Nanobody design against a WbuC family cupin

The target is a cupin fold metalloprotein of the WbuC family from Hyphomicrobiales. The site is a group of loops with both aromatic and charged side chains. All structures and outcomes here are computed predictions, untested by experiment.

Target sequence: MIEGFTTVNPSVFTGEGDGVTVTAQAVAAVCTAAKLAPNGRARLILHHGADDILHEMIIALPPTSCDHPHINFRSGKSFMALSGRFAVMRFTDEGDLLPPVILDAAGKNAAIMMRLRTPVWHTIIPLEGEVAFLETNSGPFTGNFFAEWFPAEDGEREVYTENLRRAAREADTRS

Starting nanobody: DVQLVESGGGLVQPGGSLRLSCAASESLAKFKNMAWYRQGPGEQRELVAVINSADEGEYADSVKGRFTISRDNAKNMVYLLMSNLRPEDTAVYYCNRFRGKPWGQGTQVTVSS

The predicted pose of the binder on its target:
Amino acid sequence: MIEGFTTVNPSVFTGEGDGVTVTAQAVAAVCTAAKLAPNGRARLILHHGADDILHEMIIALPPTSCDHPHINFRSGKSFMALSGRFAVMRFTDEGDLLPPVILDAAGKNAAIMMRLRTPVWHTIIPLEGEVAFLETNSGPFTGNFFAEWFPAEDGEREVYTENLRRAAREADTRS
Amino acid sequence: DVQLVESGGGLVQPGGSLRLSCAASESLAKFKNMAWYRQGPGEQRELVAVINSADEGEYADSVKGRFTISRDNAKNMVYLLMSNLRPEDTAVYYCNRFRGKPWGQGTQVTVSS
């Protein structure tokens, strides 16, 4: 149960009323939901629905999360850290990893927000704490477009994912 | 290296319809995202439409509602159905994997009265 939100399923919650507010308690609750979700993430939907021209969601990821790298076709996608520390992983069209960008909700030796100004293959790797962020992008939603070079087979995917986690940890700034 | 051959272009009057075809040399089922691009005179090549492996399509704003991308994995074909054509749709149309290279020769579409 997340106050002010209607449960669509165990990993998806939609805001209610004319003004949707997100409390620190709601962020913590969606992080808890992410740990329990079979698909390894949970989200608070702040926009009106798939047809809205401005999509805003709070997305929470458990520590082991590595979503299939994907791309958005419209202008602009933003990530603003609300809890924890994570890496934005970007890739060339050939699947080569670009330098990871570290975001941290407290701004500790890292940025708090990133705007992808043009479409790029990307995914998120959690690094520390309970990870949640505001994701903003253009609507309407028309489907998911996933990278072809991400391994399809479970064994190869686990190796690839662990290599991404290692790269994210290596890119993380040390003090 | 997949080979992709575009066809079905031609001269058509404003308001007309045309169906472009793209034949793949390899099984199309192995490619998640297929796309149509176009390049008008003196312009940069632009994305027109993309279709994923679940047959969900995304379109450039300039063609949304008029163009439909589809794929037939059994025939190794990708299609672009164009309706209500306008002079500004005049371009060489290219099929490719989304963000793929290299480019084929394309097929010319000319919308003129």

Numbering is sequential along each chain, with no antibody scheme. At the start, the binder's CDR1 lies along target F145 to E148, CDR2 covers target F73, R74 and T142 to F145, and CDR3 meets target I71, D93 and W121. Each round mutates the reference, the best binder design so far.

Round 1 tries F31S/V50I/I51L. F31 rests on target E148, V50 on target F73 and F145, and I51 grazes that same F145. The variant ranks far lower, and the model cannot place it reliably. Crowding at position 50 or loss of the F31 ring could be responsible.

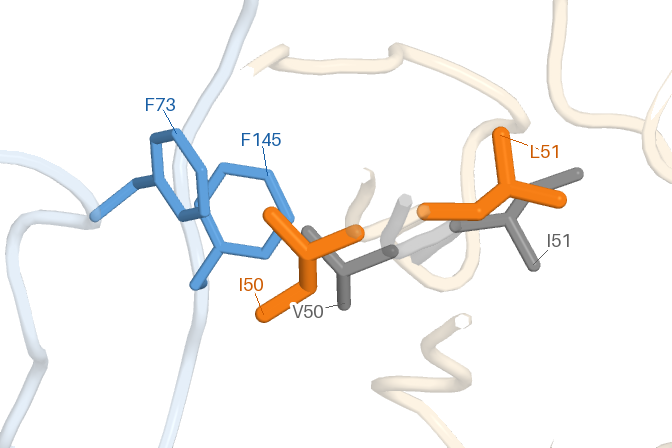
V50I/I51L beside target F73 and F145, with old side chains gray, new ones orange and target residues blue. Throughout, dashed lines are the polar contacts of just the one model drawn; a bond that most other predictions lack is treated as absent in the text.

Round 2 tries E58D/G100M. E58 contacts target F73 and F145, forms a salt bridge with target R74 and hydrogen bonds to target T142; G100 has no stable contact. This is a better predicted binder and becomes the reference. The shorter D58 keeps the same partners, while M100 reaches target E148. Binder R99 gains target W121, though it and binder N33 each lose a hydrogen bond. Added packing may explain the gain, but neither mutation can be credited alone.

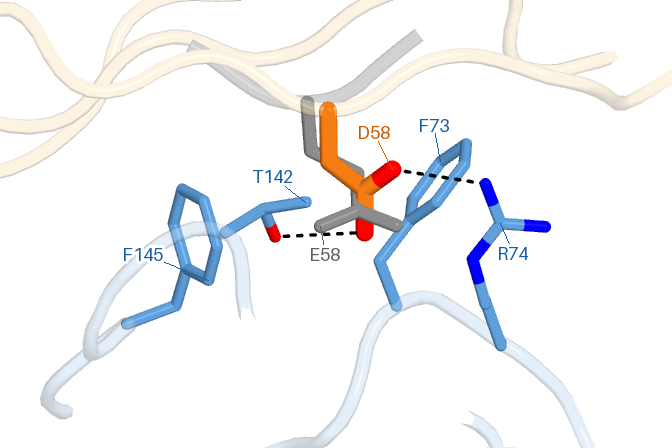
E58D with target F73, R74, T142 and F145.

Round 3 introduces K32R/N52F/D58W. K32 lies against target H68, F146 and E148, N52 hydrogen bonds to the backbone of target N144, and D58 pairs with target R74. The combination is predicted to be very damaging, and no dependable complex emerges. Two large rings probably fit badly where short polar side chains made hydrogen bonds.

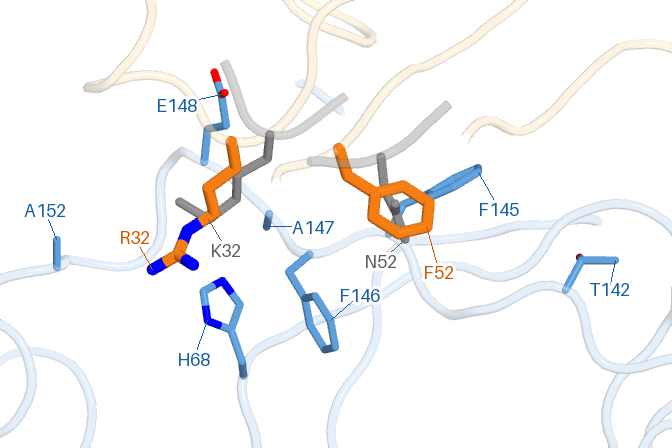
K32R/N52F near target H68 and F145 to E148.

Round 4 tests K32R/G57E. Besides its packing, K32 makes a backbone hydrogen bond to target E148; G57 only brushes target T142. The pair is predicted to be tolerated, ranking about level, and the reference stays. R32 adds hydrogen bonds to the backbone of target A147 and F150, perhaps gaining little because water satisfies those groups equally well. This also points away from K32R as the cause in round 3.

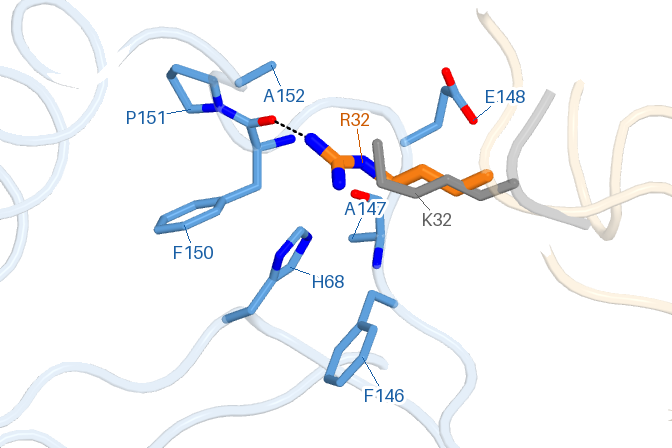
K32R with target H68, F146, A147, E148 and F150.

Round 5 makes K30R/V50F/G57R. K30 and G57 skim target E148 and T142 respectively, while V50 sits on target F73 and F145. By the model, this variant is far less likely to bind and has no clear placement. Phenylalanine may be too bulky for position 50, although the arginines could contribute.

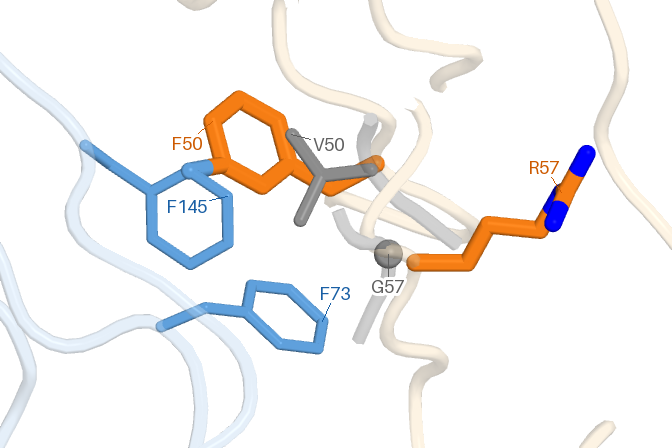
V50F/G57R beside target F73 and F145.

Round 6 tries D55G/E56D. D55 has no regular partner, and E56 touches target G143. The ranking is essentially unchanged, so the reference stays. G55 remains free and D56 keeps the contact, suggesting that these side chains matter little.

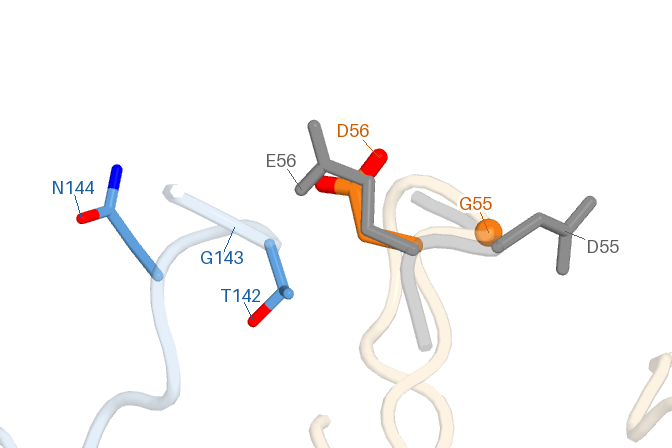
D55G/E56D near target T142, G143 and N144.

Round 7 combines G57S/D58G/F98S. G57 is peripheral, D58 bonds to target R74 and T142, and F98 lies on target I71 and W121. The result is a far poorer predicted binder with no convincing pose. Stripping side-chain contacts from two loops at once is the likely cause.

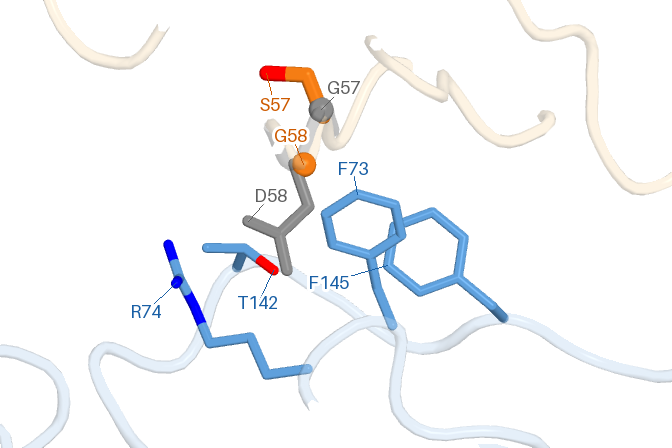
G57S/D58G overlaid on the earlier design's pose, with target F73, R74, T142 and F145.

Round 8 tests D55R/G57A/D58I. Of these, only D58 has substantial contacts, with target F73, R74, T142 and F145. The variant ranks higher and is carried forward. I58 keeps both aromatic contacts but gives up the salt bridge and hydrogen bond; A57 grazes target T142 and F145, and R55 has no steady partner. Hydrophobic packing may make up for the polar bonds, though the contacts do not single out a cause.

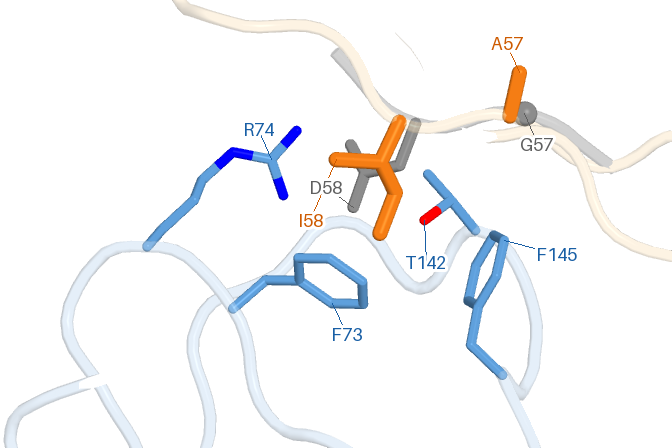
G57A/D58I with target F73, R74, T142 and F145.

Round 9 introduces K32F/N33V/R99F. K32 rests on target F146 and E148, N33 hydrogen bonds to the backbone of target F146, and R99 forms a salt bridge with target D93. This design ranks far lower and cannot be placed with confidence. Valine and phenylalanine cannot make the side-chain bonds of N33 and R99, which plausibly explains it.

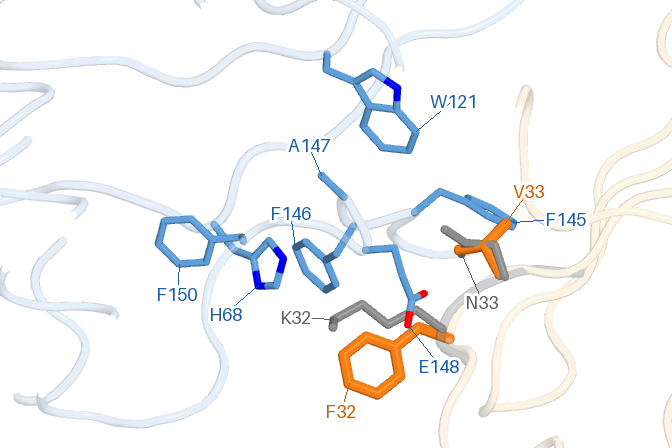
K32F/N33V overlaid on the earlier design's pose, near target H68, W121 and F145 to E148.

Round 10 makes E56V/I58H/F98V. E56 touches target T142 and G143, I58 target F73 and F145, and F98 target I71, F73 and W121. It is a poorer predicted binder. V56 and H58 keep their neighbours, and H58 adds target R74, but V98 loses target I71, and binder R99 and M100 also lose packing. A short, branched valine may support CDR3 less well.

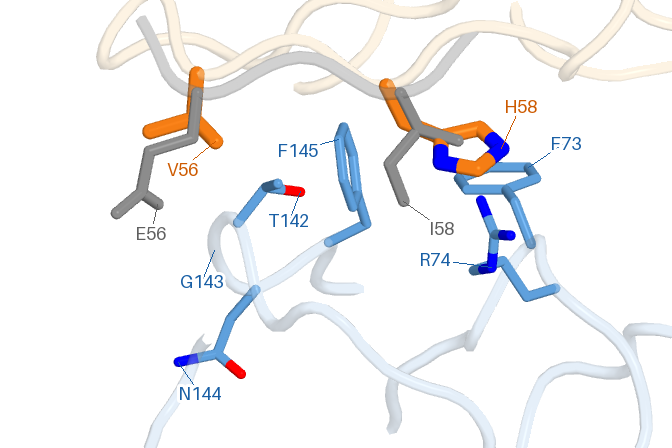
E56V/I58H with target F73, R74 and T142 to F145.

Round 11 tries K32I/I58D/F98L. K32 contacts target F146 and E148, I58 the two target rings F73 and F145, and F98 target I71, F73 and W121. The model finds this variant more likely to bind, and it becomes the reference. I32 keeps the lysine's contacts, so these evidently need no charge. D58 restores the bonds to target R74 and T142. L98 loses target I71, but here the rest of CDR3 keeps its packing. Regaining polar bonds at little cost may be the advantage, though no mutation is isolated.

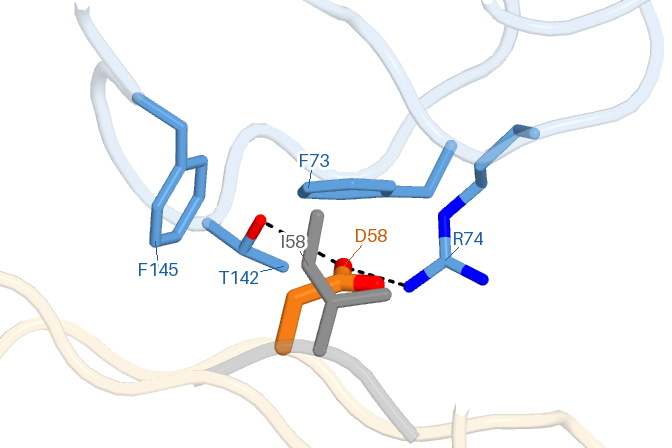
I58D with target F73, R74, T142 and F145.

Round 12 tests I32Y/Y59D. I32 lies on target F146 and E148, and Y59 just reaches target R74. The pair is predicted to be strongly damaging. Y32 trades target F146 for H68, D59 has no lasting contact, and binder D58 leaves target F73 and F145. Although binder N33 gains contacts, the seating of CDR2 is probably disturbed.

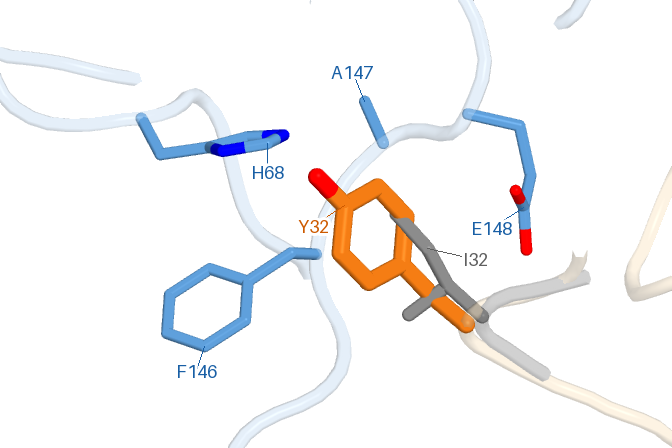
I32Y with target H68, F146, A147 and E148.

Round 13 makes A57T/K101E. Both positions are marginal, A57 near target T142 and F145, and K101 near target E94. The variant ranks far lower. T57 stays marginal, E101 loses its contact, and binder R99 comes off target W121. Repulsion from target D93 and E94 is possible, but these small contact changes do not explain so large a drop.

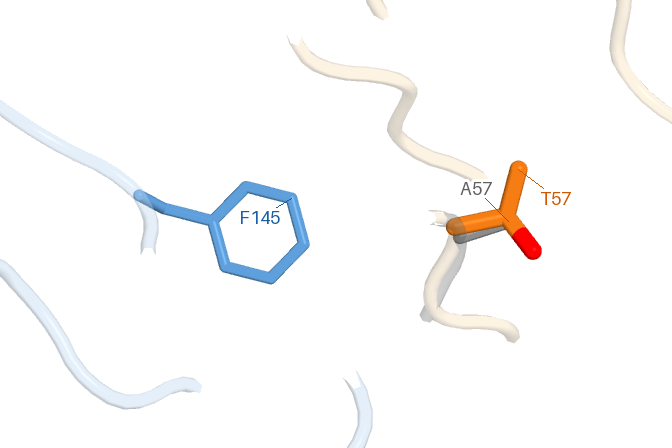
A57T beside target F145.

Round 14 combines N52K/D58E/Y59H. N52 engages target N144 and F145, D58 bonds to target R74 and T142, and Y59 brushes that arginine. The design is far less likely to bind, by the model, which finds no reliable pose. Glutamate at 58 fitted in the starting design, so suspicion falls more on the long, charged K52 or the loss of Y59.

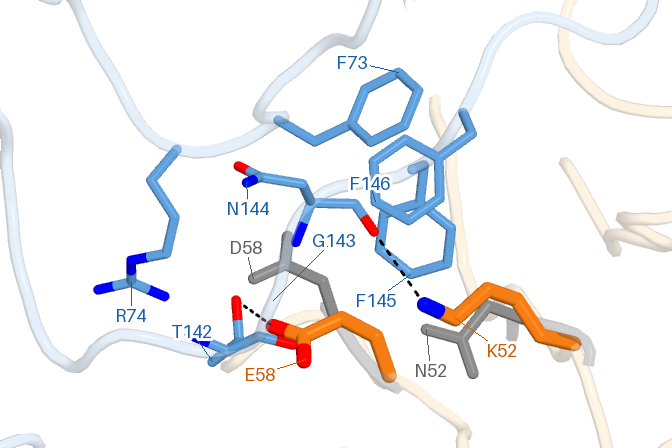
N52K/D58E with target F73, R74 and T142 to F146.

Round 15 tries L98F/R99M. L98 rests on target F73 and W121, while R99 lies against target I71 and W121 and pairs with target D93. This is a far poorer predicted binder. F98 keeps the leucine's partners, but M99 merely touches target D93, and binder M100 loses target E148. Since earlier references carried F98, losing the arginine is the likelier cause.

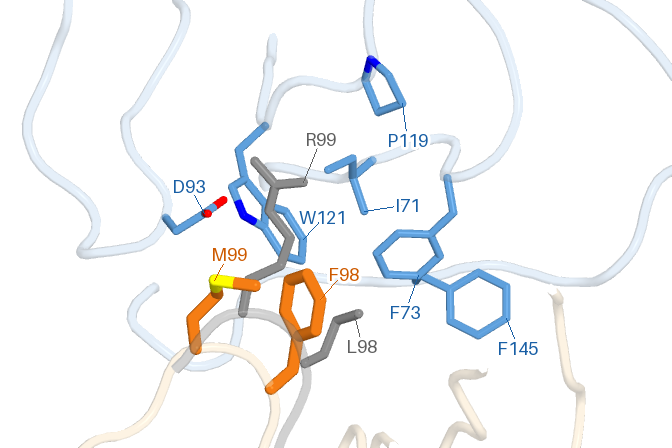
L98F/R99M with target I71, F73, D93 and W121.

Round 16 introduces V50K/Y59K/R99A. V50 covers target F73 and F145, Y59 borders target R74, and R99 holds target D93. The variant ranks far lower and has no trustworthy pose. It probably suffers from putting a charge against aromatic rings while removing a salt bridge.

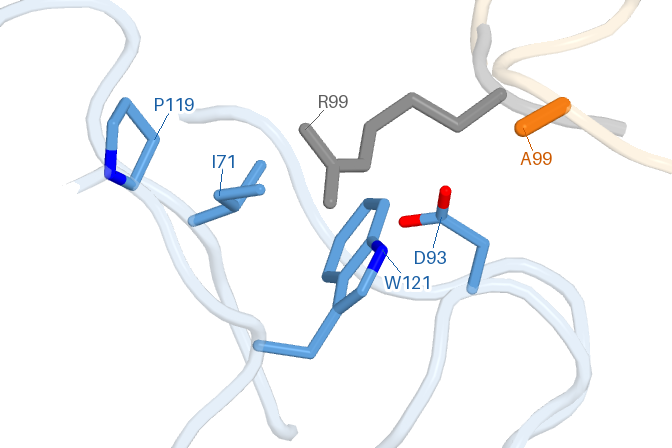
R99A with target I71, D93, P119 and W121.

The best design is that of round 11. It differs from the start by K32I/D55R/G57A/E58D/F98L/G100M and is a far better predicted binder, with a confidently modelled interface.

Final nanobody: DVQLVESGGGLVQPGGSLRLSCAASESLAKFINMAWYRQGPGEQRELVAVINSAREADYADSVKGRFTISRDNAKNMVYLLMSNLRPEDTAVYYCNRLRMKPWGQGTQVTVSS

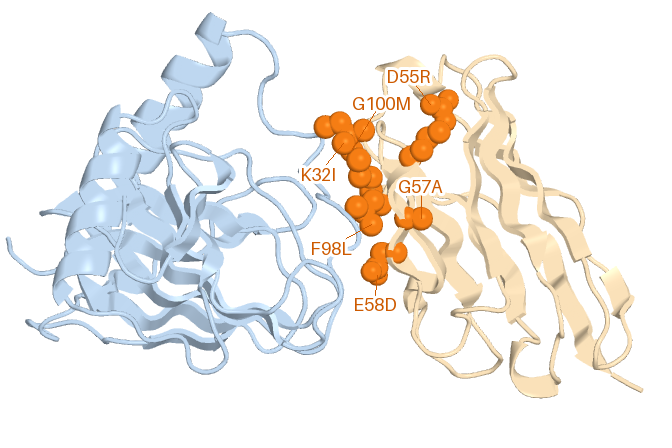
The final complex, with the target pale blue, the binder pale orange and side chains that differ from the start as orange spheres.

Against this target, the predictions favor moderately sized hydrophobic side chains at binder L47, V50 and L98, covering target F73, F145 and W121. Around these, they favor binder N33 and N52 for hydrogen bonds to the target backbone, and R99 for packing and a salt bridge to target D93. Binder position 58 suits aspartate, which bonds to target R74 and T142, though isoleucine also fits. Binder I32 and M100 pack against target E148, which pairs with binder R97, while binder positions 55 and 56 are more forgiving. Because mutations came in groups, the things to avoid are inferred: in the binder, larger side chains at 50 and 52, aromatics at 32, small residues at 98, an acid at 101, and replacement of Y59 or R99.